Designing a minibinder against a DUF6924 domain

The surface in question, on a DUF6924 domain-containing protein from Actinomycetes, combines the exposed edge of a β-strand with neighboring helices. A 94-residue minibinder covers it with its third strand and two helices.

Target sequence: MTVDDIVDSAPEPPPFFVFVADEATLSSPDHAVLVVDLLHQPGRTVRVRPRDLWSVENNLSLGNMGFDDFARAAVDGVFPGFG

Starting binder: LREIRFSASDDAGFHAELRVPLDDDPVILQFQLTMSAEAQKLSEAEKMRHLRGLQKEGLKKFIEILRKEGKNAYVAVLQLWLDAIEAAEAADNQ

Folding the sequences together gives this model.
Amino acid sequence: MTVDDIVDSAPEPPPFFVFVADEATLSSPDHAVLVVDLLHQPGRTVRVRPRDLWSVENNLSLGNMGFDDFARAAVDGVFPGFG
Amino acid sequence: LREIRFSASDDAGFHAELRVPLDDDPVILQFQLTMSAEAQKLSEAEKMRHLRGLQKEGLKKFIEILRKEGKNAYVAVLQLWLDAIEAAEAADNQ
């Protein structure tokens, strides 16, 4: 299953985002989970380590932060964390 | 296609629906969170604490189900996420 498949099969109305634990998540030492934007630019992605997932989820769901806040902060595609 | 849905609510007016398909890779986690009008008036810290608690409930259910399905590598990843929630809760209670 690809990111395009996820975007194309999203329910109506789509959720703001989804988290994807894929083969890269399982094989990487930091286990970074793929976050897929479904709201602003569907199909954009950023990787987020499990230790940061709860706060990323909350901030996206509450609208405190947008997907771009995490994507812009990413280093080599991985959100470095809140601090 | 098999899918597990988990719903949790608390008495503060927060409701979460969490969904995970049980089919082969990858594991996709979808969160749908709603708040009553009263819950929306809470501080951001209170909102985040309530939503974090609902995440914890959902993750525990997903972990149990995925373990029964033999998806242990995914369980290990979700456990790291759950551990972070529990650490944040412990810090808040000090």
């Amino acid at each position: 299953m690809t990111v395009d498949d996820i975007v194309d099969s999203a329910p109506e109305p789509p959720p703001f985002f989804v988290f994807v634990a894929d083969e890269a998540t399982l094989s990487s030492p930091d286990h970074a989970v793929l976050v897929v934007d479904l709201l602003h630019q569907p199909g954009r992605t950023v990787r987020v380590r499990p230790r940061d997932l709860w706060s990323v989820e909350n901030n996206l769901s509450l609208g405190n932060m947008g997907f771009d806040d995490f994507a812009r902060a990413a280093v080599d595609g991985v959100f470095p964390g809140f601090g | 296609l098999r899918e597990i849905r988990f719903s949790a609510s608390d008495d503060a007016g927060f409701h979460a629906e969490l969904r995970v398909p049980l089919d082969d890779d990858p594991v996709i986690l979808q969160f749908q969170l709603t708040m009553s009008a009263e819950a929306q008036k809470l501080s951001e810290a209170e909102k985040m604490r309530h939503l974090r608690g609902l995440q914890k409930e959902g993750l525990k259910k997903f972990i149990e189900i995925l373990r029964k399905e033999g998806k242990n590598a995914y369980v290990a990843v979700l456990q790291l996420w759950l551990d972070a929630i529990e650490a944040a809760e412990a810090a808040d209670n000090q």

All structures and effects on binding are predictions, drawn from evaluating computer-built interfaces rather than from experiments. Changes always refer to the binder, and each round starts from the best design so far.

What does L29Y+Q55Y+W81F do? Binder L29 pairs its backbone with target F19, Q55 hydrogen-bonds to target W54, E57 and N58, and W81 rests against target F19, L53 and W54. Predicted binding is reduced, and the starting design stays. Y29 and F81 keep their partners, but Y55 retains only the E57 hydrogen bond. A rigid ring may fit this polar spot less well than glutamine, though the three changes are not separated.

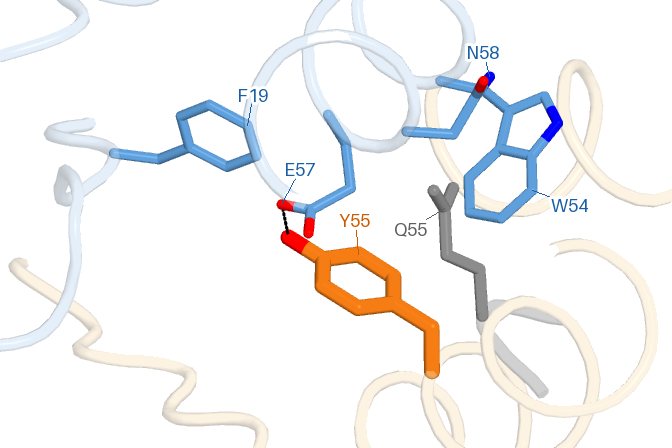
Q55Y beside target F19, W54, E57 and N58, with the old side chain gray, the new one orange and target residues blue. These views use one predicted model apiece and draw its polar contacts as dashes; the text goes by what most predictions agree on, which may be fewer bonds.

How does P26Q+L33V+A76R fare? Binder P26 lies against target M1, V20 and D22, L33 meets target S61, and A76 has no lasting partner. The modelled interface improves, and all three changes are carried forward. Binder Q26 keeps proline's neighbors and, like binder D23, gains a hydrogen bond to the target's M1 backbone. V33 still meets S61, while R76 stays free. The added bonds may help, but no single change can be credited.

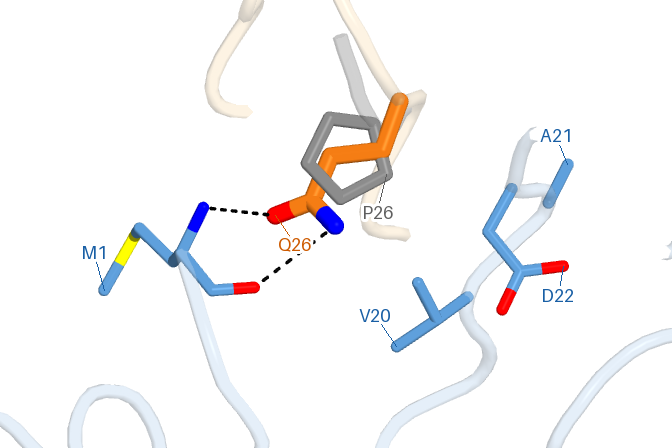
P26Q with target M1, V20, A21 and D22.

What follows from Q26M+E44A+L51A? Binder Q26 bonds to target M1, E44 bonds to target N64, and L51 touches target L62. Predicted binding is essentially unchanged, so nothing is kept. Both hydrogen bonds disappear, while A51 still reaches L62 and binder M48 gains target N59 and L62. Either those bonds matter little or the new packing compensates.

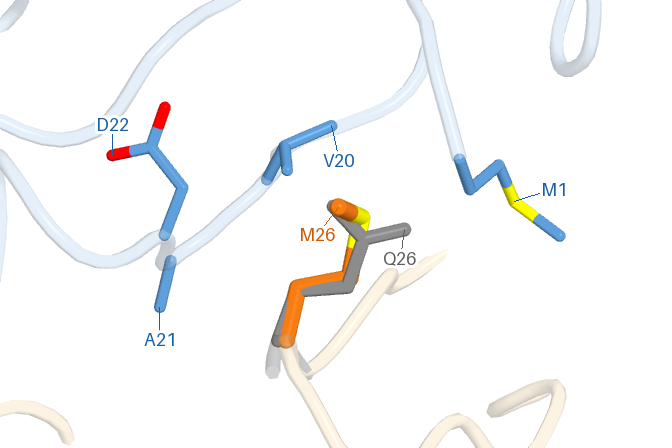
Q26M with target M1, V20, A21 and D22.

Where does I28V+Q32I+W81L lead? Binder I28 nestles among target I6, V18 and V20, Q32 grazes target P15, and W81 spans target F19, L53 and W54. The modelled interface deteriorates sharply, and the changes are dropped. V28 loses I6, I32 has no regular partner, and L81 loses F19. Smaller side chains probably leave two hydrophobic patches underfilled.

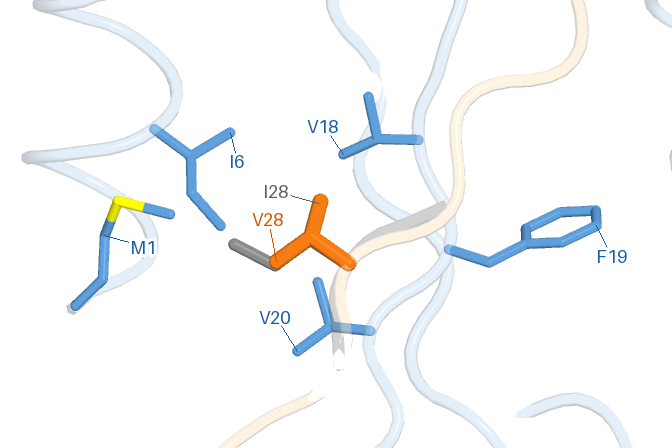
I28V with target M1, I6, V18, F19 and V20.

What is the effect of V27I+L51A+A73P? Binder V27 pairs its backbone with target A21, L51 meets target L62, and A73 meets target L26. The design ranks about level and is set aside. Each new residue keeps its predecessor's contact, which may explain the tolerance.

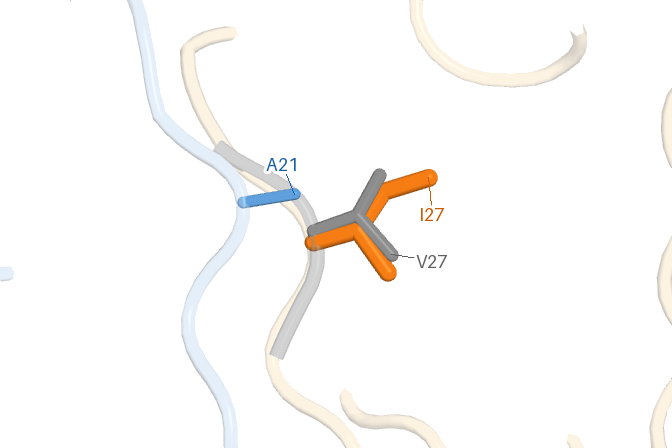
V27I beside target A21.

How does the interface respond to Q30K+Q55R+I85V? Binder Q30 touches target P15 and V18, Q55 bonds to target W54, E57 and N58, and I85 leans on W54. The set is computed to be unfavorable and is discarded. K30 loses P15, and V85 retains W54. R55 forms a salt bridge with E57 but gives up W54 and N58, suggesting that charge pairing alone cannot replace glutamine's fit.

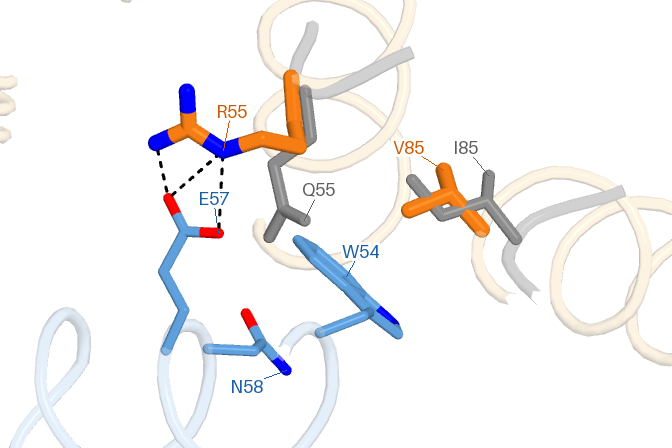
Q55R+I85V with target W54, E57 and N58.

What comes of D25K+Q55F+Y74E? Binder D25 brushes target A21, D22 and E23, Q55 holds the same three bonding partners, and Y74 covers target A21 and L26. The design ranks worse, leaving the best design so far in place. K25 only skims E23, E74 loses A21, and F55 has no lasting contact. Phenylalanine's ring cannot replace the amide's hydrogen bonds, a likely part of the cost.

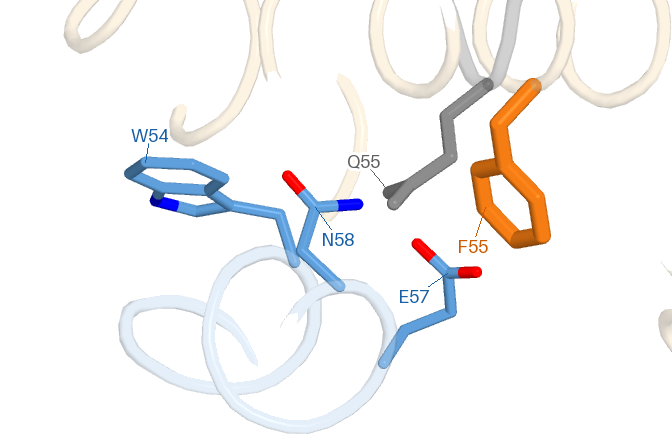
Q55F with target W54, E57 and N58.

What happens with L1A+R19F+Y74V? Binder L1 and R19 just reach target M1 and P11, respectively, while Y74 touches target A21 and L26. Predicted binding holds roughly steady, and the set is not adopted. The two fringe contacts vanish, and V74 keeps only L26. A large ring seems unnecessary at binder position 74.

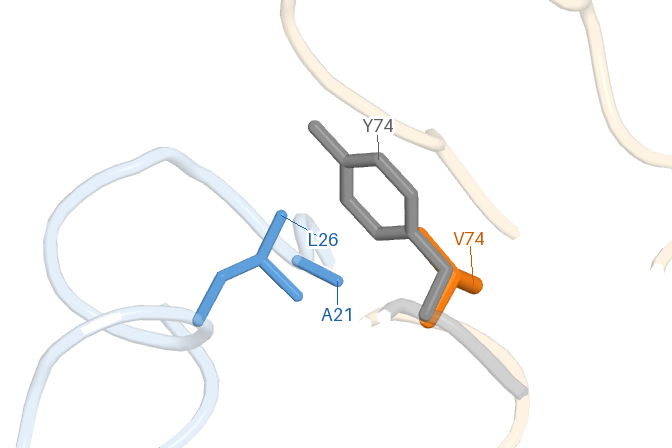
Y74V with target A21 and L26.

How does V27W+L51E+R76T compare? Binder V27 pairs with target A21, L51 touches target L62, and R76 has no partner. The modelled interface is about as good as before, so the changes go no further. W27 preserves the pairing and adds packing against A21, and T76 grazes target H31. E51 hydrogen-bonds to target N58 but approaches the like-charged target E57, so gain and repulsion may cancel.

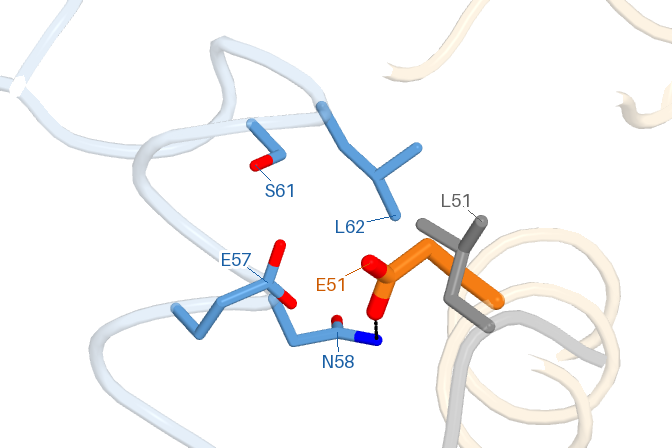
L51E with target E57, N58, S61 and L62.

What does L22P+A84G bring? Binder L22 sits in a loop with no regular target contact, and A84 rests against target R51. The pair is predicted to boost binding, and both changes are kept. P22 stays clear of the target, G84 only brushes target R51 and W54, and binder W81 gains target P50, although binder Q55 loses its bond to target N58. Proline may stiffen the loop, or glycine may let the helix settle closer.

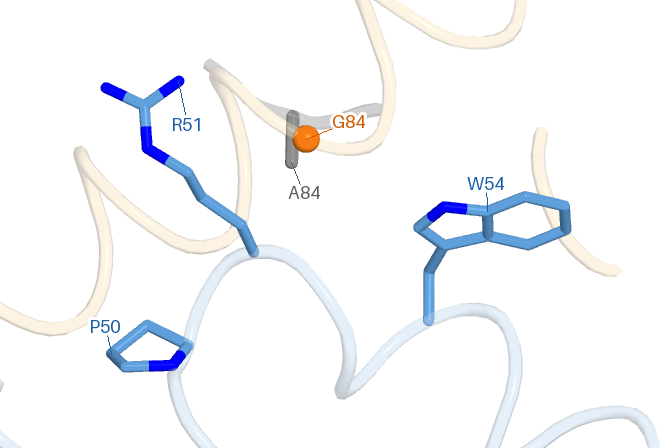
A84G with target P50, R51 and W54.

Where does A16S+V27I+F62Y leave the design? Binder A16 and F62 have no lasting target partners, and V27 pairs with target A21. It ranks better and becomes the best design so far. I27 keeps the pairing, while S16 and Y62 remain out of contact. The contacts do not explain the gain, and V27I earlier belonged to a neutral set.

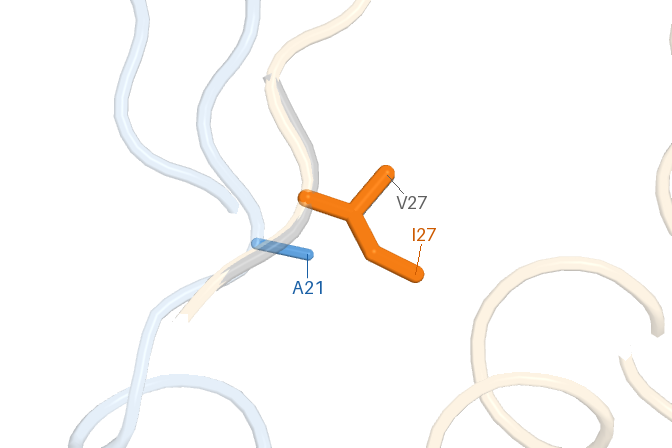
V27I next to target A21.

What results from F31I+M48W+L80M? Binder F31 touches target F19 and E57, M48 touches target W54 and N58, and L80 touches target H31 and P50. Predicted binding is reduced, and the set is dropped. All three replacements keep those partners, but binder I28 loses target V18. Altered shapes may disturb the fit, though the cause is unclear.

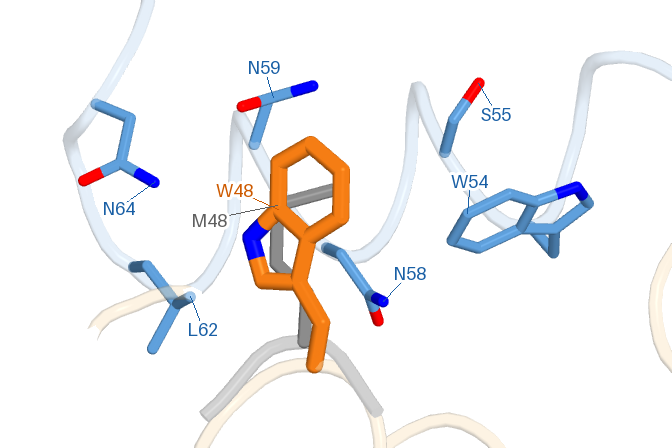
M48W with target W54, S55, N58, N59, L62 and N64.

How does L51T+R52K+Q55V turn out? Binder L51 meets target L62, R52 and Q55 flank target W54, and Q55 also bonds to target E57. The modelled interface deteriorates, so none is kept. T51 shifts to target N58, K52 retains W54, and V55 hardly reaches E57. Binder W81 and I85 also lose W54. Losing glutamine's reach and loosening the packing around W54 are plausible causes.

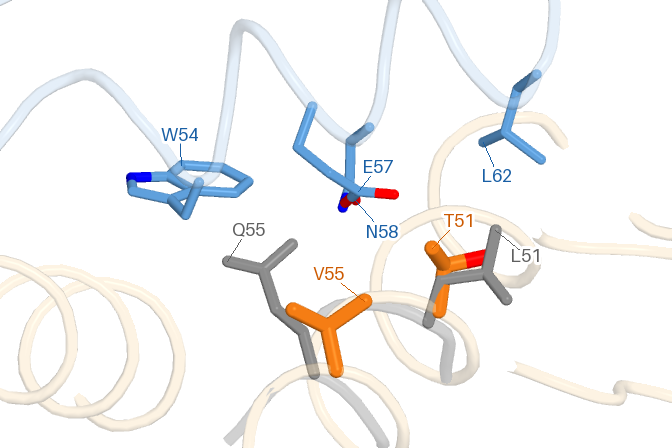
L51T+Q55V with target W54, E57, N58 and L62.

What does the model make of L29A+F31E+W81V? Binder L29 pairs with target F19, F31 touches target F19 and E57, and W81 spans target F19, P50, L53 and W54. The design ranks far worse and is discarded. A29 keeps the backbone pairing, but E31 and V81 both lose F19, and E31 puts a negative charge beside E57. An uncovered aromatic ring and charge repulsion probably compound each other.

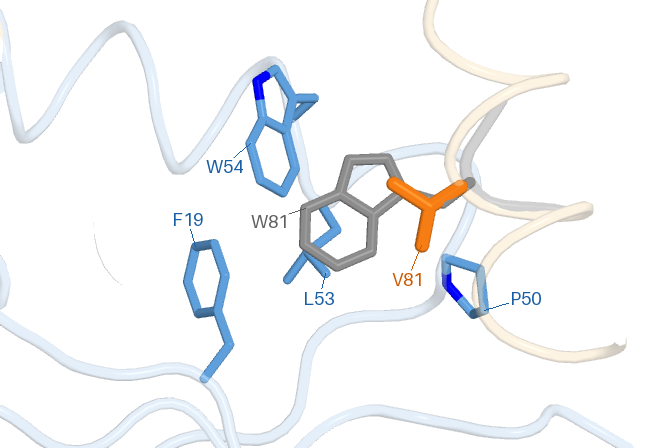
W81V with target F19, P50, L53 and W54.

What is the outcome of Q26S+L51P? Binder Q26 bonds to target M1 and touches target V20 and D22, while L51 meets target L62. The pair is predicted to diminish binding greatly and is not retained. S26 keeps only D22, P51 merely grazes target N58, and binder W81 loses target W54. Since alanine and glutamate were tolerated at binder position 51, proline may be distorting the helix, though the shorter serine could contribute.

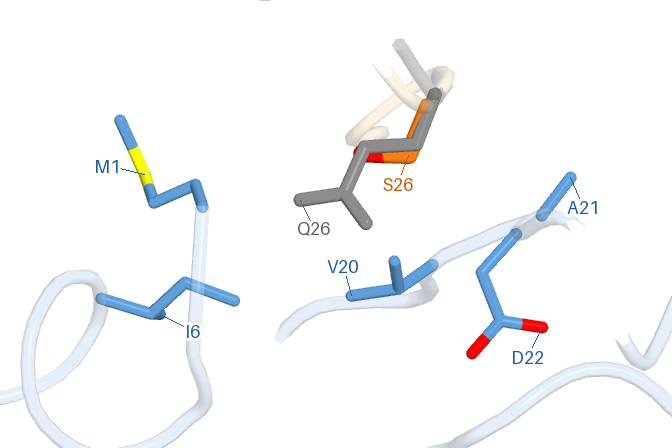
Q26S with target M1, I6, V20, A21 and D22.

How does Q30N+E44P perform? Binder Q30 touches target V18, and E44 bonds to target N64. Predicted binding is much the same, and the best design so far stands. N30 adds target P15, P44 only skims target L62 and N64, and binder F31 loses target F19. The N64 bond again appears dispensable.

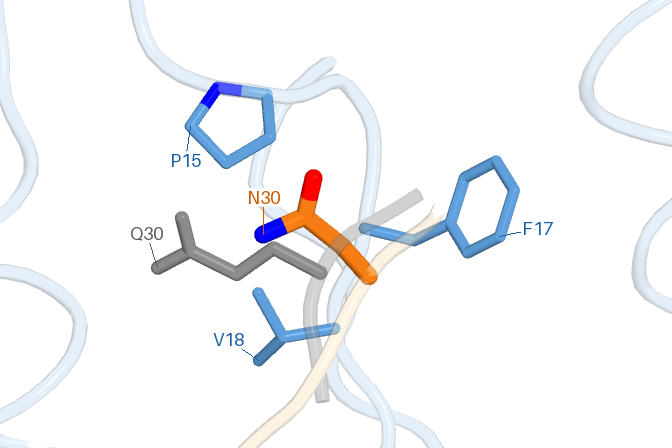
Q30N with target P15, F17 and V18.

The best design overall carries A16S+L22P+P26Q+V27I+L33V+F62Y+A76R+A84G. It ranks far better than the start, and its interface is predicted with confidence.

Final binder: LREIRFSASDDAGFHSELRVPPDDDQIILQFQVTMSAEAQKLSEAEKMRHLRGLQKEGLKKYIEILRKEGKNAYVRVLQLWLDGIEAAEAADNQ

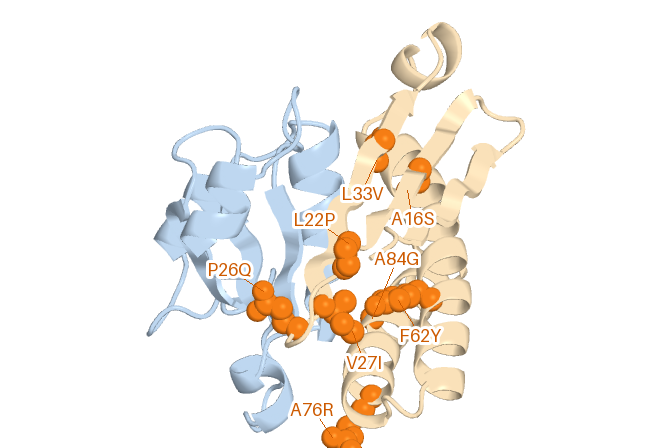
The final complex, with the target pale blue, the binder pale orange and side chains that differ from the start as orange spheres.

The predictions favor a binder strand that pairs with target A21 and F19 through the backbone at positions 27 and 29, with isoleucine at 28 filling the patch formed by target I6, V18 and V20. They favor aromatic residues at binder positions 31 and 81, especially tryptophan at 81, which spans target F19, P50, L53 and W54. Glutamine suits binder position 55, lying against target W54 and bonding to E57. Every set replacing binder W81 or Q55 ranks worse, although neither is ever changed alone.

Binder M48, R52, I85 and A88 further enclose target W54, and binder D83 forms a salt bridge with target R51. Binder positions 27, 44 and 74 appear permissive, while 26 accepts glutamine or methionine, both long enough to reach target V20. The predictions argue against shrinking binder I28 or W81, putting an acid at 31 beside target E57, and placing proline in the helix at 51.